# Tuning a minibinder against a krueppel-like protein

The target is Protein krueppel-like, from Psyllidae.

Target sequence: MKFSSTDNYCQFCQQLLPVDYYDLLEHCKNCQGTGYRDRSHKYMCVACSYFSHKRDNMRVHLRIHTGEKPFKCELCSFKTAQKTHLKTHMLMLHSSEAAV

Starting binder: SKDIYDKLYEIVDEIKIKAIMITFNQIKKEAKKKGELTEEKKHEILEYLMKKMDKIQFKLYQIIDELLN

Structure prediction before any mutation:
Amino acid sequence: MKFSSTDNYCQFCQQLLPVDYYDLLEHCKNCQGTGYRDRSHKYMCVACSYFSHKRDNMRVHLRIHTGEKPFKCELCSFKTAQKTHLKTHMLMLHSSEAAV
Amino acid sequence: SKDIYDKLYEIVDEIKIKAIMITFNQIKKEAKKKGELTEEKKHEILEYLMKKMDKIQFKLYQIIDELLN
């Protein structure tokens, strides 16, 4: 499932979703199509049932839908959406070989 | 308060990482008995574990959010 300008609409309000993550996160917080519910500090995913009170949790979750993988291994072709996964990858696959 | 949320999320993060590492090491141990563990296979297994544990992590985040609201 990809966020592109032609195929990505919010499941709640049916509006075309912004491509920029900053704008997308603001939409997840402020979308009126979810009904008038208590949305104090709550982010609701536009594509699935996930929600969180933390912006950073929603930011990381949204990468599941966009396929963004900004954290790249310098020793092989591995890349991931999560910094902790890169650290784990380096520890488990590269540390015993002295990071060749 | 939000401090308790932060601590609980950190605990979930730690559990995820430990579970990945412990499970991966056990798989390596069992695979060495059979002599079937290539570097490519190691990468595949670790990526698979990461994906499975992400699903569990986000379910736990939602449980935490529901319990403390």

Every structure and binding effect here comes from computation rather than measurement.

## Contacts along the two binder helices

Problem: Binder Y9, on helix 1, rests against target K54. Binder Q62, on helix 2, touches target Y50 and hydrogen-bonds to the backbone of S49. Does combining Y9G and Q62E render the binder less effective in the prediction?

Solution: Yes, less effective, and the mutant cannot be placed on the target with confidence. Glycine removes a ring and tends to loosen helices, while glutamate cannot donate a hydrogen bond as glutamine does. Either could be responsible. The starting design remains the current lead.

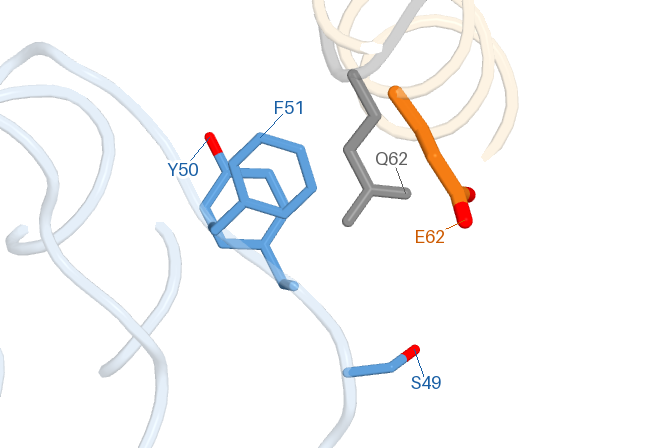
Q62E near target S49, Y50 and F51, with the mutant overlaid on the earlier pose; in close-ups the old side chain is gray, the new one orange and the target blue. Throughout, dashed lines are the polar contacts of just the one model drawn; the discussion ignores those that don't recur across predictions.

Problem: Binder K42, on helix 2, leans on target L93. Determine whether predicted binding rises after K42R.

Solution: No, it stays about flat. Arginine keeps the L93 contact and adds hydrogen bonds to the backbone of target M92 and A98. These may earn little because water competes for the same groups. K42 stays.

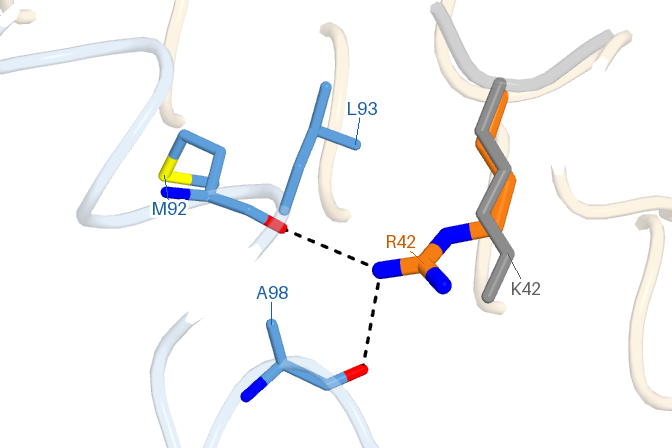
K42R beside target M92, L93 and A98.

Problem: Binder F58, on helix 2, nestles among target Y50, H61 and I64. If we make F58R, do we lose predicted affinity?

Solution: Yes, it falls sharply, and no reliable binding mode emerges. This largely aromatic and hydrophobic patch probably suits a flat ring much better than a flexible, charged side chain. F58 stays.

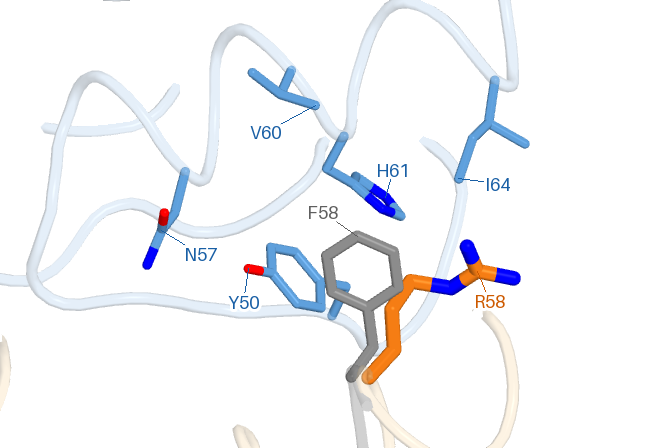
F58R among target Y50, N57, V60, H61 and I64.

Problem: Binder H43, on helix 2, lies against target L93. Categorise the predicted effect of H43N: affinity-enhancing, affinity-reducing, or affinity-neutral.

Solution: Affinity-reducing, with the mutant's position on the target left uncertain. Asparagine's small polar amide plausibly covers the leucine less well than histidine's ring does. H43 stays.

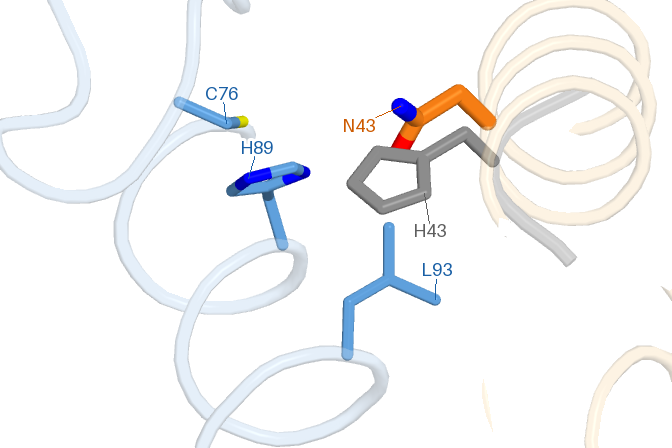
H43N near target C76, H89 and L93.

Problem: Binder D65, late in helix 2, only grazes target F51, S52 and H53. Does D65S render the binder less effective in the prediction?

Solution: Yes, far less effective, and the complex has no dependable pose. Such light contacts do not explain so large a drop, although the negative charge may matter near target H53 and K54. D65 stays.

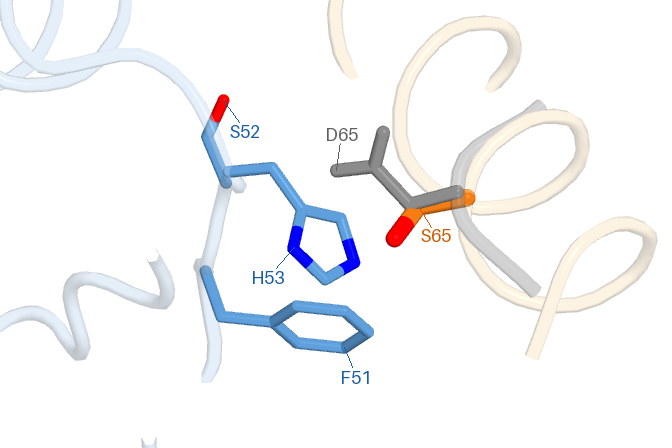
D65S near target F51, S52 and H53, with the mutant overlaid on the earlier pose.

Problem: Binder I17, on helix 1, brushes target T84 and T88. Determine whether predicted binding rises after I17Y.

Solution: No, it falls, even though tyrosine makes fuller contact with both threonines. The contacts alone do not account for this; perhaps a bulky ring fits awkwardly against this target helix. The substitution is dropped.

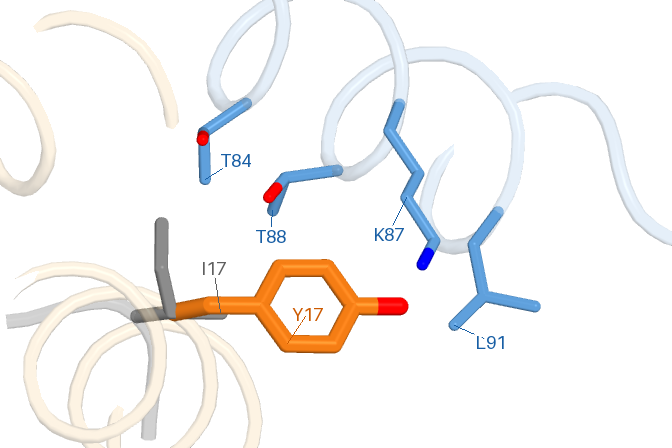
I17Y facing target T84, K87, T88 and L91.

## The patch around target Y50 and F51

Problem: The ring of binder F58 meets target Y50, H61 and I64. If we make F58W, do we lose predicted affinity?

Solution: No, we gain it. Tryptophan keeps those partners and also reaches target V60. Elsewhere, binder Q62 hydrogen-bonds to the backbone of target F51 and binder D65 to target H53, while binder K42 leaves target L93. The broader ring probably fills the patch more completely, preserving the aromatic character that arginine lacks. This mutant becomes the current lead.

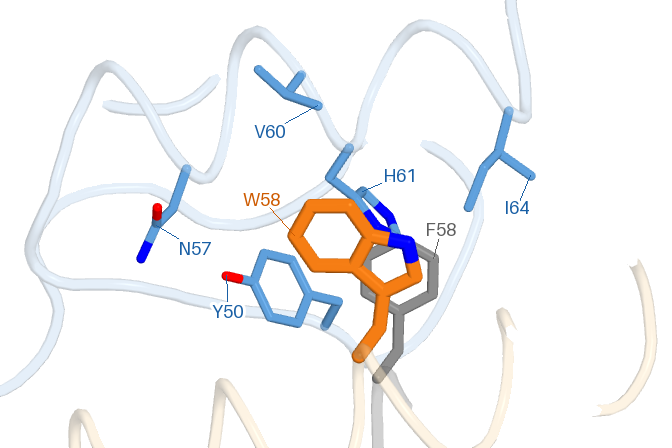
F58W among target Y50, N57, V60, H61 and I64.

Problem: Binder Q62 now touches target Y50 and F51 and hydrogen-bonds to the F51 backbone. Categorise the predicted effect of Q62M: affinity-enhancing, affinity-reducing, or affinity-neutral.

Solution: Affinity-enhancing. Methionine gives up the hydrogen bond but stays against both rings. Its flexible, sulfur-containing chain is a good partner for aromatics, which suggests that nonpolar contact is worth more here than that bond. Q62M joins the current lead.

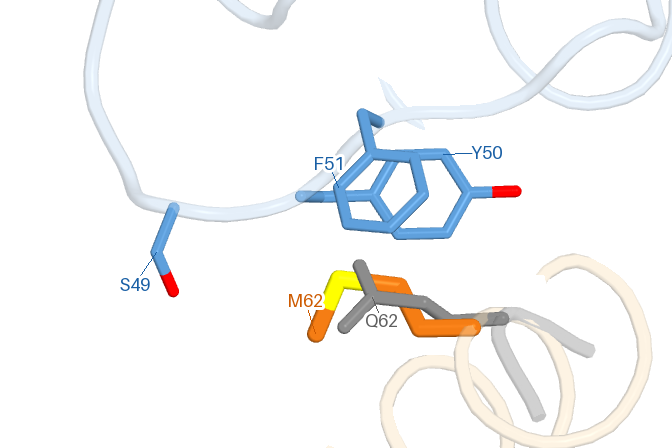
Q62M beside target S49, Y50 and F51.

## Positions flanking the centre

Problem: In the current lead, binder I17 contacts target T84, and binder E66, near the end of helix 2, sits against target F51. Does combining I17T and E66I render the binder less effective in the prediction?

Solution: No, more effective. Binder T17 only skims target T88, and binder I66 keeps the F51 contact. Binder L46 picks up target H89, while binder K16 loses its hydrogen bond to target H85 and binder W58 its contact with target N57. Isoleucine is a likelier match for a phenyl ring than charged glutamate, and a small residue may fit comfortably at 17, but their contributions cannot be separated. Both are carried forward.

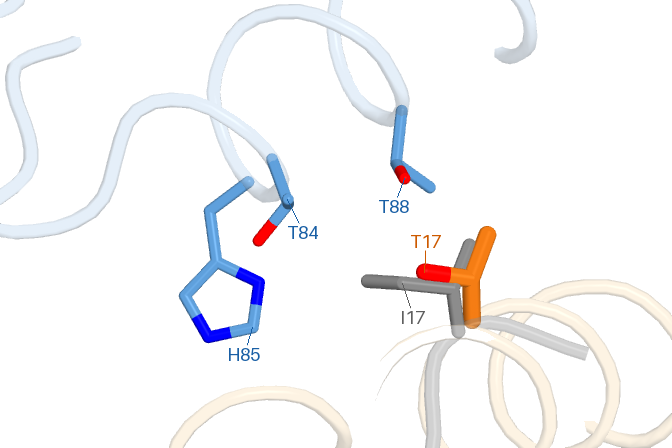
I17T facing target T84, H85 and T88.

Problem: On helix 1, binder D6 forms a salt bridge with target K54, and binder N25 just reaches target M92. Determine whether predicted binding rises after D6N and N25L together.

Solution: No, it stays about flat. Binder N6 has no lasting partner, binder L25 settles against target M92, and binder N69 loses its hydrogen bond to target H53. The new hydrophobic contact may offset the lost salt bridge, or neither may matter much. The current lead is unchanged.

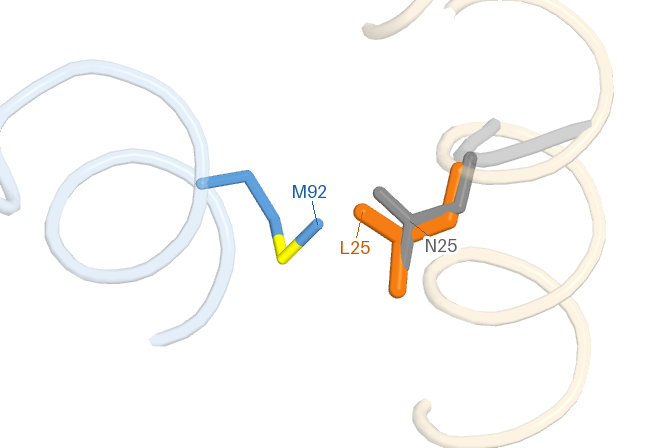
N25L beside target M92.

## The middle of binder helix 2

Problem: Binder Y61 rests against target N57. If we make Y61F, do we lose predicted affinity?

Solution: Yes, it falls. Phenylalanine leaves N57 and only grazes target Y50. Binder Y9 gains a hydrogen bond to target N57, but the bonds from binder Q57 to target Q82 and from binder N69 to target H53 disappear. Tyrosine's hydroxyl is the only chemical difference, so it probably helps seat the ring beside its polar neighbour. Y61 stays.

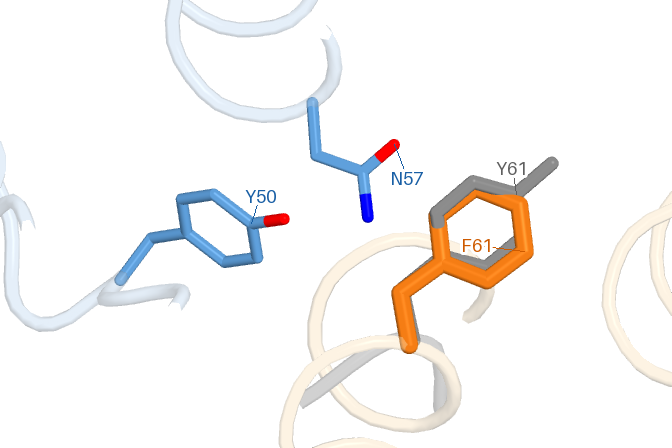
Y61F near target Y50 and N57.

Problem: Binder M50 fits among target F78, H85, T88 and H89, while binder W58 covers target Y50, V60, H61 and I64. Categorise the predicted effect of M50Q with W58S: affinity-enhancing, affinity-reducing, or affinity-neutral.

Solution: Strongly affinity-reducing. Binder Q50 hydrogen-bonds to target T88 and the H85 backbone, but abandons F78 and H89. Binder S58 still touches target Y50 and hydrogen-bonds to H61, but loses V60 and I64. Binder Y61 also leaves target N57, and binder Q57 and N69 lose their hydrogen bonds. The new polar bonds apparently cannot replace hydrophobic packing, though the blame cannot be divided between the substitutions. Neither is kept.

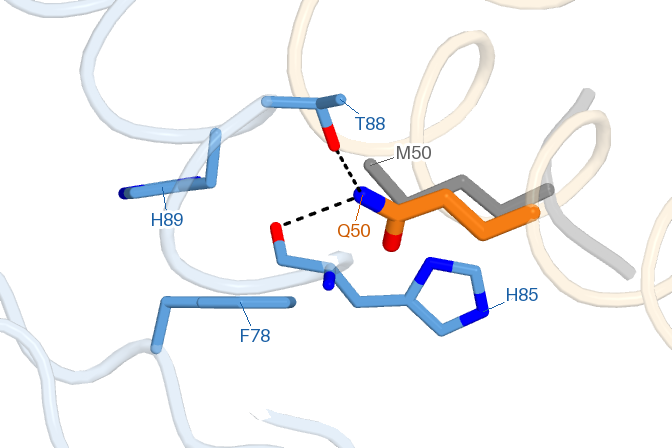
M50Q among target F78, H85, T88 and H89.

Problem: Binder D54 hydrogen-bonds to target Q82 and H85 and also lies against the H85 ring. Does D54S render the binder less effective in the prediction?

Solution: No; about equally effective. Serine keeps only the bond to Q82. Binder K16 switches from resting on target H85 to hydrogen-bonding with it, binder D13 bonds to target T84, and binder Y61 leaves target N57. The neighbouring polar groups seem able to compensate for the shorter side chain. D54 stays.

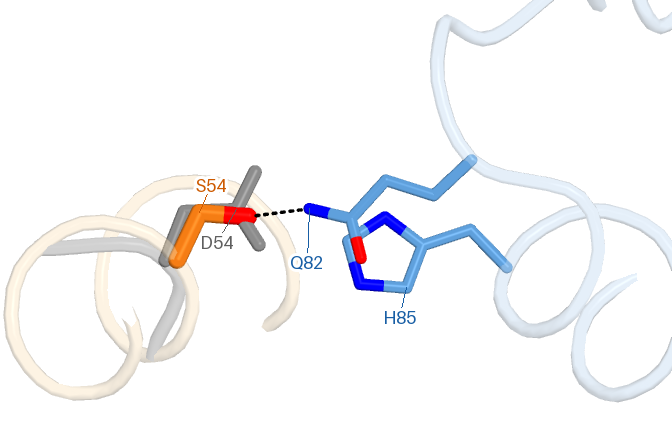
D54S beside target Q82 and H85.

## Along binder helix 1

Problem: Binder Y5 touches target H53 in the starting design but has no consistent partner in the current lead. Determine whether predicted binding rises after Y5R.

Solution: No, it stays about flat. Arginine reaches target H53, while binder D65 loses its packing against target S52 and H53, and binder L46 leaves target H89. The mutant may simply exchange one set of contacts for another. Y5 stays.

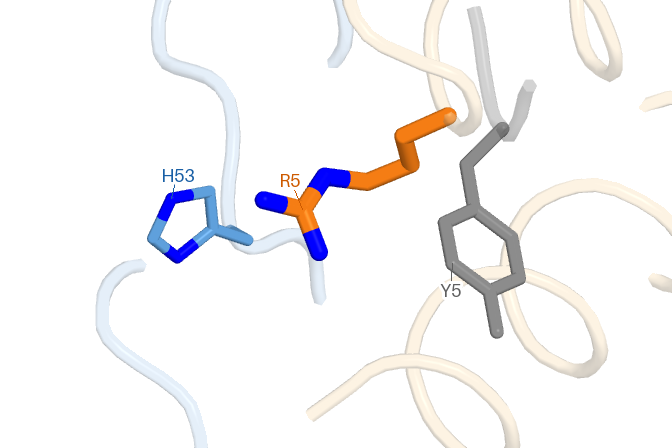
Y5R beside target H53.

Problem: Binder F24 lies across target M92 and L93. If we make F24M, do we lose predicted affinity?

Solution: No, it is roughly kept. Methionine holds M92 but not L93. Binder K28 gains a hydrogen bond to the backbone of target M92 and binder D13 touches target T84, while binder N69 loses its bond to target H53. Another sizeable hydrophobic side chain seems sufficient here. With no clear gain, F24 stays.

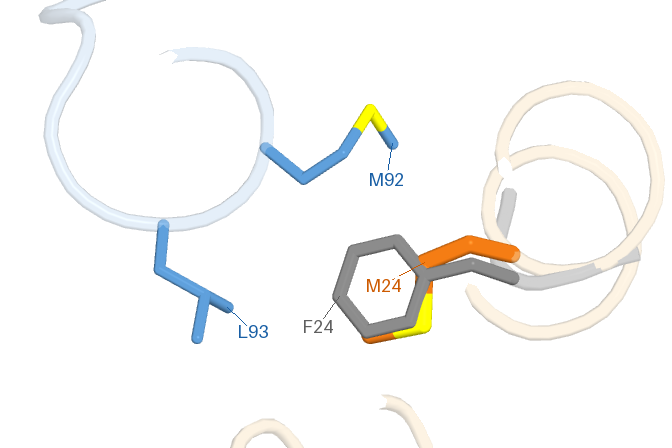
F24M beside target M92 and L93.

Problem: Binder Y9 rests against target K54. Categorise the predicted effect of Y9T: affinity-enhancing, affinity-reducing, or affinity-neutral.

Solution: Affinity-reducing. Threonine makes no stable contact with the target. Binder Y5 steps in against target K54 and N57, hydrogen-bonding to the latter, while binder Y61 leaves N57. An aromatic ring can cradle a lysine's long chain, and threonine is probably too short, a reading that also fits the earlier mutant containing Y9G. Y9 stays.

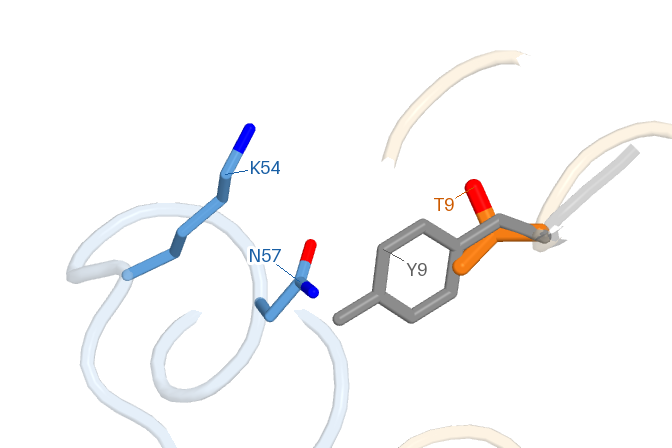
Y9T near target K54 and N57.

## What this target wants from a binder

The best design carries I17T, F58W, Q62M and E66I. It is predicted to bind far better than the start, with a confidently modelled interface.

Final binder: SKDIYDKLYEIVDEIKTKAIMITFNQIKKEAKKKGELTEEKKHEILEYLMKKMDKIQWKLYMIIDILLN

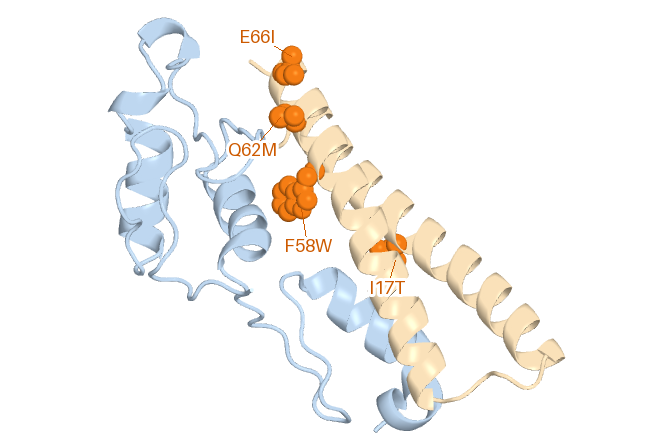
The whole final complex, with the target pale blue, the binder pale orange and the side chains that differ from the start as orange spheres.

The predictions favor a large aromatic at binder position 58, with tryptophan the best tried, to cover target Y50, V60, H61 and I64. Beside it, they favor methionine at 62 against target Y50 and F51. Isoleucine at 66 and threonine at 17 are supported only as a pair.

A second hydrophobic area runs from target F78 and H89 to L91, M92 and L93. Binder M50, L46, M21, F24 and H43 cover it, and the predictions tolerate methionine at 24 and arginine at nearby 42.

Among the more polar contacts, the predictions favor keeping binder Y9 against target K54, binder Y61 against target N57, and binder D65, which in the final design hydrogen-bonds to target S52 and H53. Positions 5 and 54 look more forgiving.

They disfavor arginine at 58, tyrosine at 17, asparagine at 43, serine at 65, phenylalanine at 61, a short side chain at 9, and making 50 and 58 polar together. On this target, well-matched hydrophobic packing is predicted to count for more than extra hydrogen bonds.